Target, a type II toxin-antitoxin system VapC family toxin from Halobacteriales: MATYMVDAVALLRYLVDELPDAADEVFSRAEQGIDVLQAPDVQVAEALYQVDNGGVVAGIKLQGDPRETLRRLVTNGPVKVTSIGEHELAVFASEIDLYTMHDGLLASAHRVQNTKAIVTNDEAFSGEETVWN
Starting binder design: SEIDAAKRRLLSIFLEMRKSEEGRERLERIFERALEGDLSFIQKRRIRRLYRRILSDKGSFEEMLQLLRGPEGRRVFEALRRAAREELA

The predicted pose of the binder on its target:
Amino acid sequence: MATYMVDAVALLRYLVDELPDAADEVFSRAEQGIDVLQAPDVQVAEALYQVDNGGVVAGIKLQGDPRETLRRLVTNGPVKVTSIGEHELAVFASEIDLYTMHDGLLASAHRVQNTKAIVTNDEAFSGEETVWN
Amino acid sequence: SEIDAAKRRLLSIFLEMRKSEEGRERLERIFERALEGDLSFIQKRRIRRLYRRILSDKGSFEEMLQLLRGPEGRRVFEALRRAAREELA
């Protein structure tokens, strides 16, 4: 069993079934209950906001009800929500110069939860263990 | 089990079909037919993932077989078996 952290872009790519192979395997293993996939609450909120606003991911226009999206990702889906709390903020504060706010909170969740890697395509995380392709 | 043996046979048939252009064209139609069924989001994702694994020759036979197992995999298997029978009839 391995545990992974995931960003909003990966969540959106999952919703349109356009994940690259390595990221898709992580989601597939989480769907099967073999591995654990976590997303910070702020990243899930970002994904829901993008669905409501009709954003484009992987060349596909997002369409959907944010409530059904939450059910697909979390309630009936492979993602467990992680809250950003005092422990995450303490890590965020200590590393505040490394990342932008959203990226820093994601990295902080990764450290506090001691996840194996971050599922992301963002080059800002080149210094972290990541899964994408 | 008899169901597991049937899953292995179906997967073996798909892996043989990928070896020729005609076989790959039939594989595409089989997987398209299976996706037309009344399937959940996760079940459709498994069908697409299996198709990509077969065509890319990535992953072991056992890893591919795992996509056909469990409650979600049973529905995927049944959809693919029906589609294969219809295409190859």

Nothing here is measured: the structures are computed, and the effect of each sequence change is inferred from how favorably a structure prediction model rates the interface.

The incumbent is always the best design so far, which at first is the starting design. In its helix 3, R49 forms salt bridges with the target's D21, D24 and E25, and also packs against D24, E25 and S28. Would you keep the R49->Y mutant or drop it?

Result: Keep it; binding is predicted to improve. Y49 gives up the salt bridges but still packs against the target's D24, E25 and S28, while the binder's R52 gains a salt bridge to D17 and L67 now packs on Q32. A likely reason is that neighboring arginines already answer the acidic charges here, so an aromatic ring adds more than another positive charge. The mutant becomes the incumbent, and Y49 is carried forward.

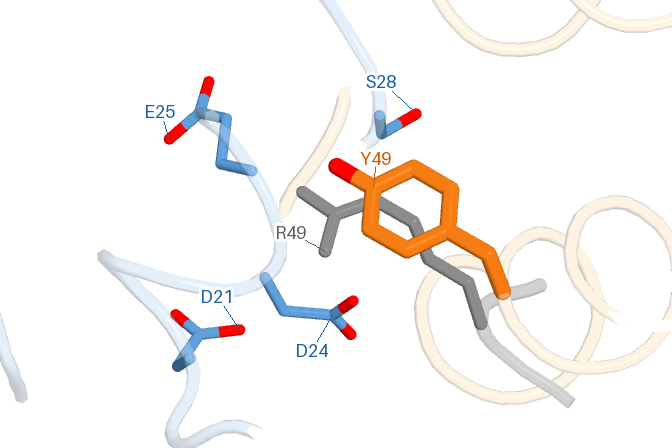
Close-up of R49->Y, with the old side chain in gray, the new one in orange and the target's D21, D24, E25 and S28 in blue. Here and below, any dashes link polar atoms that lie close in one sampled model; the description keeps to bonds found in a majority of the models.

Two helix 3 arginines change together in the next mutant. R45 packs on the target's Y14, D17 and E31 and forms salt bridges with D17, D24 and E31; R53 forms salt bridges with D21 and E25. Classify the effect of R45->Y + R53->D on binding to the target as increased, decreased or unchanged.

Result: Decreased, and by a large margin, in the prediction. The model no longer settles on a trustworthy placement, so no new contacts can be read. The probable problem is charge: the pair removes two positive side chains from an acidic surface and adds a negative one. Which mutation costs more can't be told. The incumbent stays.

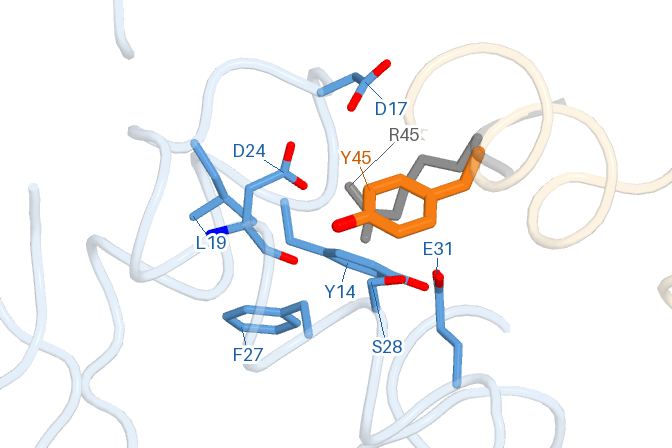
Close-up of R45->Y, laid onto the earlier design's pose, with the target's Y14, D17, L19, D24, F27, S28 and E31.

E2, in helix 1, has no steady contact with the target. R46, in helix 3, only brushes the target's E31 and Q32. Does E2->A + R46->Q strengthen how the binder holds onto the target?

Result: No, binding is predicted to get weaker. A2 still touches nothing steadily, and Q46 lightly meets S28 as well as E31 and Q32. Elsewhere, the binder's P71 starts to pack on Q32. The visible contacts are, if anything, slightly richer, so they don't explain the drop. The incumbent stays.

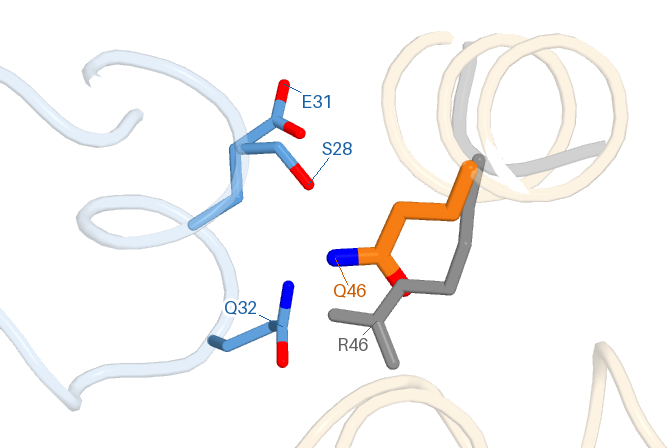
Close-up of R46->Q, with the target's S28, E31 and Q32.

F41 sits in helix 3 and packs against the target's Y14, L15 and R72. After the F41->I mutation, does binding to the target go down?

Result: Yes, it goes down, and the predicted loss is large. The modelled complex becomes too uncertain to read contacts for I41. Isoleucine is also greasy, but it is smaller and has no aromatic ring, so it probably can't replace what phenylalanine offers this patch. Because this is a single mutation, the loss belongs to it alone. The incumbent stays.

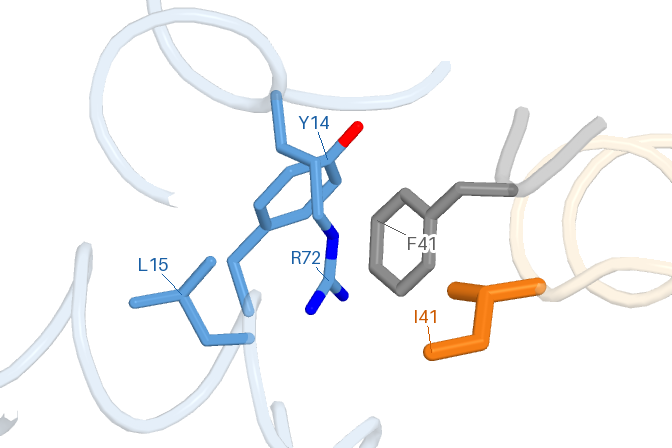
Close-up of F41->I, with the target's Y14, L15 and R72.

In the incumbent, R52 of helix 3 forms salt bridges with the target's D17 and D24. How would binding to the target shift if the binder took on R52->E?

Result: It would likely weaken, by a large margin. The model gives no dependable placement for E52. The mutation swaps a positive charge for a negative one opposite two aspartates, so attraction probably turns into repulsion. Here too a single mutation carries the whole effect. The incumbent stays.

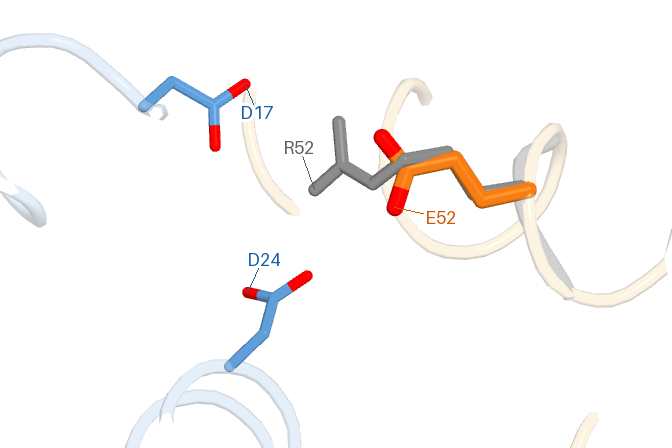
Close-up of R52->E, laid onto the earlier design's pose, with the target's D17 and D24.

R46 again makes only light contact with the target's E31 and Q32, while L67, in helix 4, packs on Q32. Would you keep the R46->T + L67->H mutant or drop it?

Result: Drop it; binding is predicted to suffer badly. T46 grazes only Q32, whereas H67 packs on both S28 and Q32. The binder's R45 gains a hydrogen bond to S28, and its E63 forms a salt bridge with the target's R29 but also comes near the like-charged E25. Against that, Y49 no longer packs on D24, and R52 loses its salt bridge to D17. Those losses on helix 3 may outweigh the gains, though the pair leaves the blame shared. The incumbent stays.

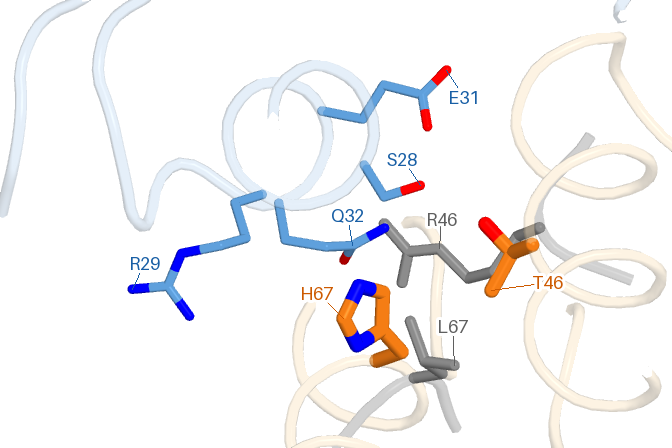
Close-up of R46->T and L67->H, with the target's S28, R29, E31 and Q32.

R81 lies in helix 5 and has no steady contact with the target. Classify the effect of R81->A on binding to the target as increased, decreased or unchanged.

Result: Unchanged, or very nearly, by prediction. A81 makes no steady contact either. Removing a charged side chain that doesn't meet the target probably leaves the interface little to notice. With no gain to show, the mutation isn't carried forward, and the incumbent stays.

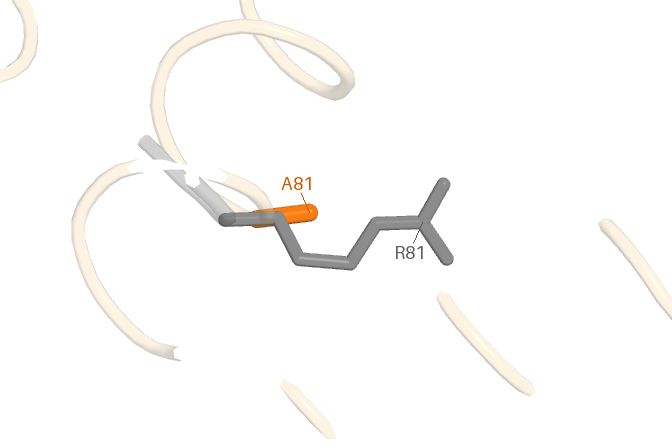
Close-up of R81->A, where no target residue is close enough to be drawn.

Two central helix 3 residues change next. F41 packs on the target's Y14, L15 and R72; R45 packs on Y14, D17 and E31 and forms salt bridges with D17, D24 and E31. Does F41->Y + R45->K strengthen how the binder holds onto the target?

Result: No, binding is predicted to get much weaker. Neither new side chain has a reliably modelled position. Both swaps look mild, since tyrosine keeps an aromatic ring and lysine keeps a positive charge. Tyrosine does add a polar group to a greasy contact, and lysine has a smaller charged group than arginine; either could matter, and the pair can't say which. The incumbent stays.

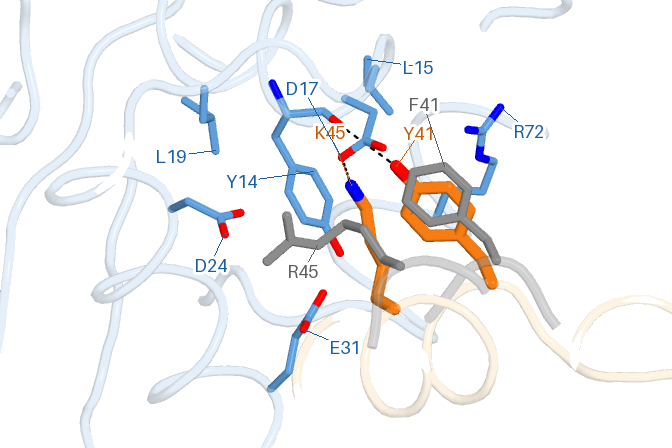
Close-up of F41->Y and R45->K, with the target's Y14, L15, D17, L19, D24, E31 and R72.

Y49 packs on the target's D24, E25 and S28, and Q66, in helix 4, just grazes Q32. After the Y49->H + Q66->R mutations, does binding to the target go down?

Result: Yes, the prediction falls sharply. H49 gains a hydrogen bond to D24 and still packs on D24 and S28, but not on E25. R66 packs on I34 while sitting near the target's R29, which carries the same charge. The binder also loses R45's packing on D17 and two salt bridges, R52 to D17 and K58 to D21. Histidine's smaller ring and the clash of like charges may both contribute. The incumbent stays.

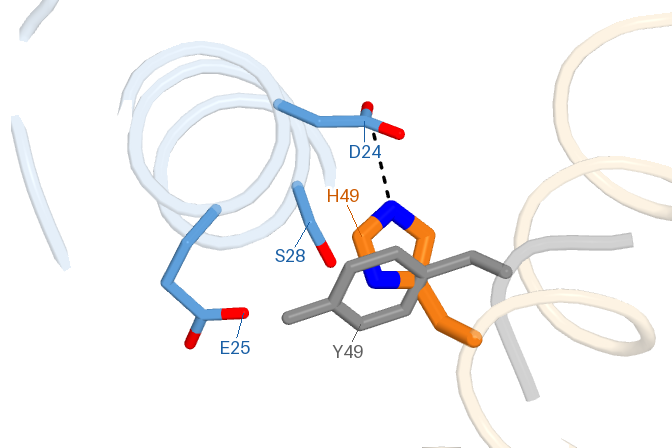
Close-up of Y49->H, with the target's D24, E25 and S28.

R45 still packs on the target's Y14, D17 and E31 and bridges D17, D24 and E31. Q66 still only skims Q32. How would binding to the target shift if the binder took on R45->H + Q66->P?

Result: It would likely weaken a great deal. No contacts can be trusted for H45 or P66. Histidine is shorter than arginine and carries at most a weaker positive charge, so it probably serves three acidic partners poorly. Proline also tends to disrupt a helix, so the loss can't be pinned on position 45 alone. The incumbent stays.

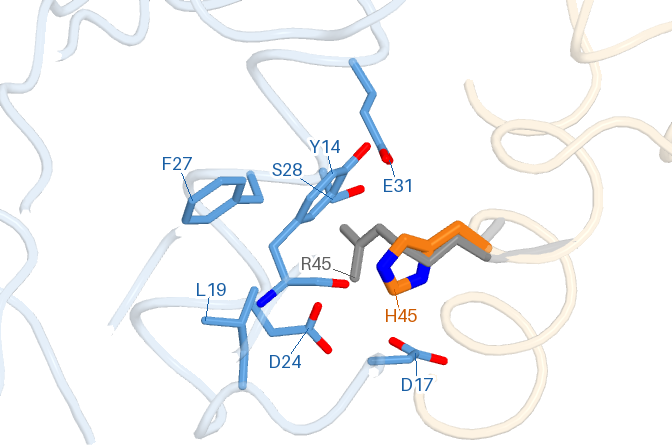
Close-up of R45->H, laid onto the earlier design's pose, with the target's Y14, D17, L19, D24, F27, S28 and E31.

F41 packs on the target's Y14, L15 and R72, and R48, also in helix 3, forms a salt bridge with D17. Would you keep the F41->L + R48->Y mutant or drop it?

Result: Drop it; binding is predicted to suffer heavily. The model can't place either replacement with confidence. Leucine lacks phenylalanine's ring, and tyrosine lacks the positive charge that meets D17, so both changes plausibly hurt. How much each contributes stays open. The incumbent stays.

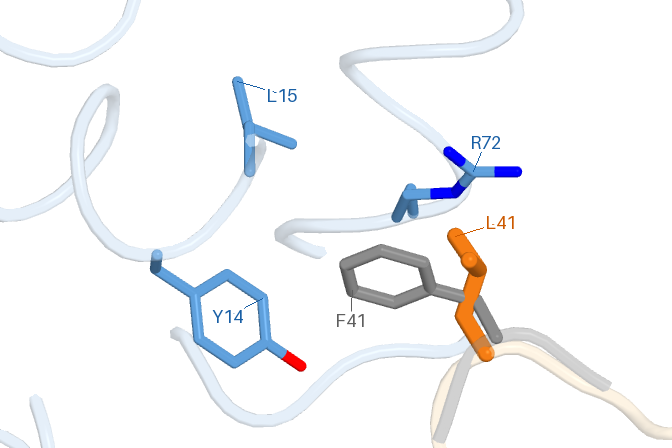
Close-up of F41->L, laid onto the earlier design's pose, with the target's Y14, L15 and R72.

G70 and E72 sit in the loop after helix 4, and neither has a steady contact with the target. Classify the effect of G70->S + E72->H on binding to the target as increased, decreased or unchanged.

Result: Increased, according to the prediction. S70 now packs on the target's Q32, while H72 still touches nothing steadily. R45 no longer packs on D17, though its salt bridge there remains. Serine's small polar side chain probably suits polar Q32, and losing E72's negative charge near an acidic target might help too, but the two aren't separated. This mutant becomes the incumbent, carrying S70 and H72 along with Y49.

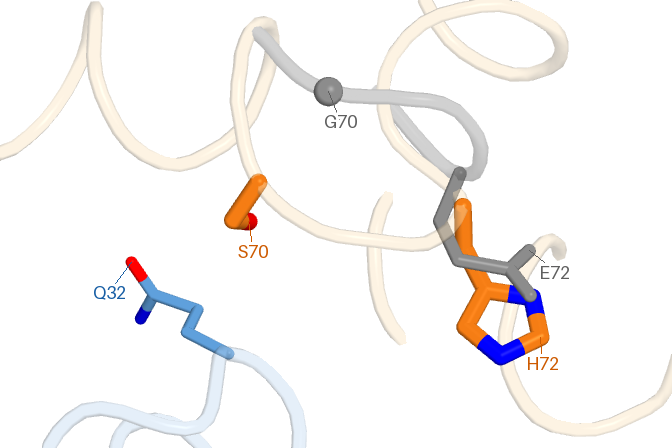
Close-up of G70->S and E72->H, with the target's Q32.

E21, in helix 2, makes no steady contact with the target, and R46 lightly touches E31 and Q32. Does E21->P + R46->Q strengthen how the binder holds onto the target?

Result: No, binding is predicted to stay roughly where it was. P21 remains without a steady contact, and Q46 brushes S28, E31 and Q32. R45 packs on D17 again and Q66 packs on I34, but R52 loses its salt bridge to D17, R53 loses the one to D21, and E63 moves near like-charged E25. These gains and losses may roughly cancel. The incumbent stays.

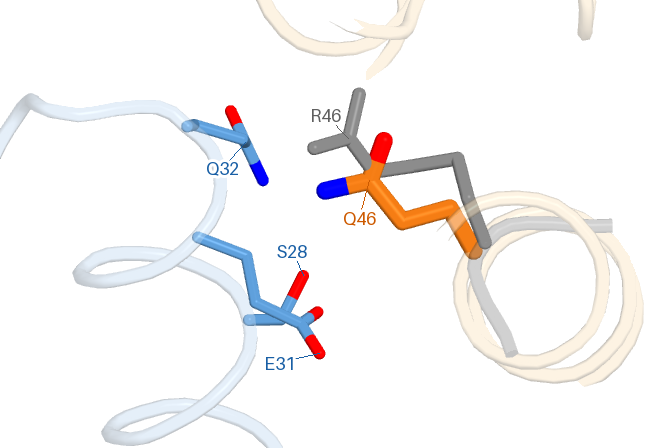
Close-up of R46->Q, with the target's S28, E31 and Q32.

In the incumbent, R45 packs on the target's Y14 and forms salt bridges with D17, D24 and E31, while Y49 packs on D24, E25 and S28. After the R45->F + Y49->H mutations, does binding to the target go down?

Result: Yes, it is expected to go down by a wide margin. The modelled interface is too unsure to show what F45 or H49 touches. Phenylalanine is bulky and greasy but has no charge to offer three acidic residues, which is a likely part of the loss. The share due to histidine is unknown. The incumbent stays.

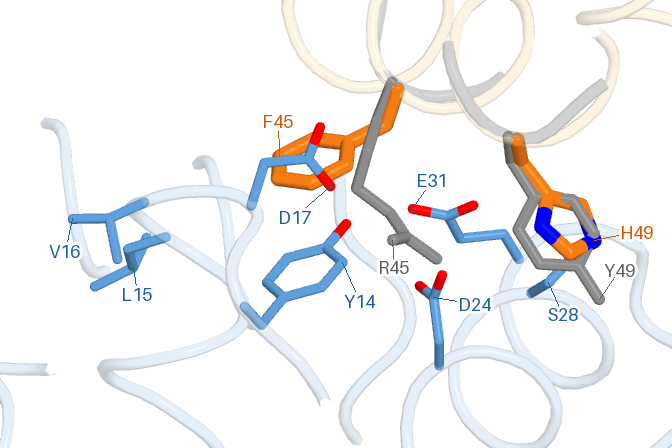
Close-up of R45->F and Y49->H, laid onto the earlier design's pose, with the target's Y14, L15, V16, D17, D24, S28 and E31.

Y49 packs on the target's D24, E25 and S28, and R52 forms salt bridges with D17 and D24. How would binding to the target shift if the binder took on Y49->F + R52->Y?

Result: It would likely weaken severely. Neither F49 nor Y52 gets a dependable position. Tyrosine at 52 can't supply the positive charge facing two aspartates, which probably hurts. Phenylalanine at 49 differs from tyrosine only by a missing hydroxyl, but its own effect is hidden by the pairing. The incumbent stays.

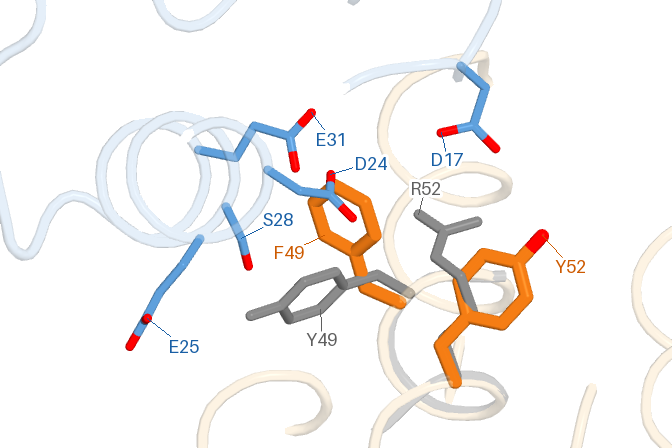
Close-up of Y49->F and R52->Y, laid onto the earlier design's pose, with the target's D17, D24, E25, S28 and E31.

L67, in helix 4, packs on the target's Q32. Would you keep the L67->Y mutant or drop it?

Result: Drop it; binding is predicted to suffer strongly. The model offers no firm contacts for Y67. Tyrosine is larger and more polar than leucine, so it may not fit the space where helix 4 meets the target. No other mutation shares the blame. The incumbent stays.

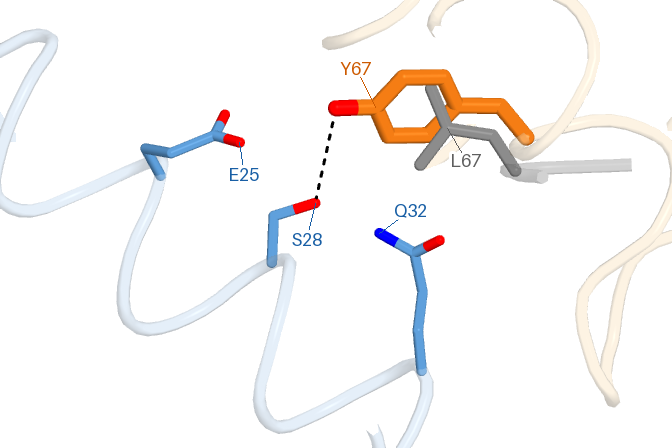
Close-up of L67->Y, with the target's E25, S28 and Q32.

I3 and E16 both lie in helix 1, and neither has a steady contact with the target. Classify the effect of I3->L + E16->G on binding to the target as increased, decreased or unchanged.

Result: Unchanged, or close to it, in the prediction. L3 and G16 make no steady contacts either. Both positions lie away from the interface, which probably explains the small effect. The incumbent stays.

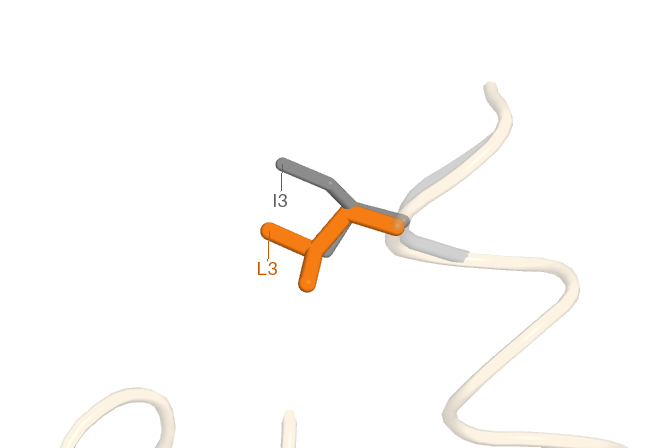
Close-up of I3->L, where no target residue is close enough to be drawn.

A5, in helix 1, and M64, in helix 4, have no steady contact with the target. Does A5->R + M64->H strengthen how the binder holds onto the target?

Result: Yes, it is predicted to strengthen binding. Yet R5 and H64 touch nothing steadily, E63 moves near like-charged E25, and R53 loses its salt bridge to D21. The contacts don't explain the gain, and the pair doesn't show which mutation matters. The mutant becomes the incumbent, with R5 and H64 added.

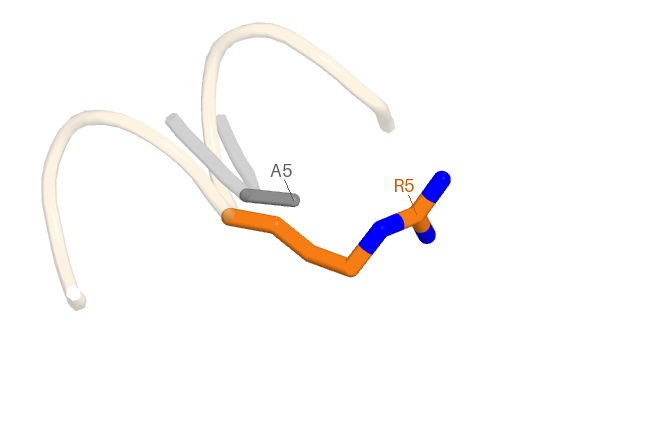
Close-up of A5->R, where no target residue is close enough to be drawn.

The overall best design is this one, carrying A5->R, R49->Y, M64->H, G70->S and E72->H. It is predicted to bind far better than the starting design.
Final binder design: SEIDRAKRRLLSIFLEMRKSEEGRERLERIFERALEGDLSFIQKRRIRYLYRRILSDKGSFEEHLQLLRSPHGRRVFEALRRAAREELA

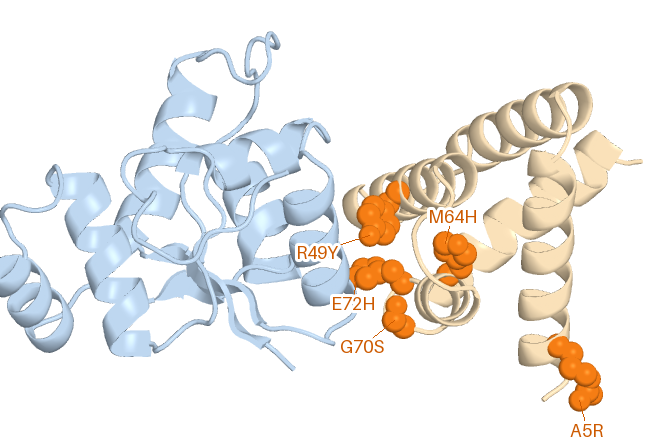
The whole final complex, with the target in pale blue, the binder in pale orange and the side chains that differ from the start as orange spheres.

What does this target want from a binder? The predictions favor a helix that sets positive charge against its acidic residues, with a few well-fitted packing contacts. Position 41 favors phenylalanine against Y14, L15 and R72: isoleucine fails alone, and leucine and tyrosine fail in pairs. Position 52 needs a positive charge for D17 and D24, and glutamate there is plainly one to avoid. Arginine also looks best at 45, where tyrosine, lysine, histidine and phenylalanine all fail, though always alongside another mutation. Keeping arginine at 48 and 53 is sensible for the same acidic surface, but each was tested only once, in a pair.

More charge isn't always better. At 49, tyrosine beats arginine on its own, packing on D24, E25 and S28; histidine and phenylalanine appear only in losing pairs. At 67, leucine suits Q32, tyrosine fails alone and histidine fails in a pair. Serine at 70 is promising beside Q32, but its gain is shared with E72->H. Position 46 is less clear, since glutamine goes with a loss in one pair and no real change in another. Away from the interface, many changes do little, yet A5->R + M64->H shows that a predicted gain can arrive without a contact to explain it.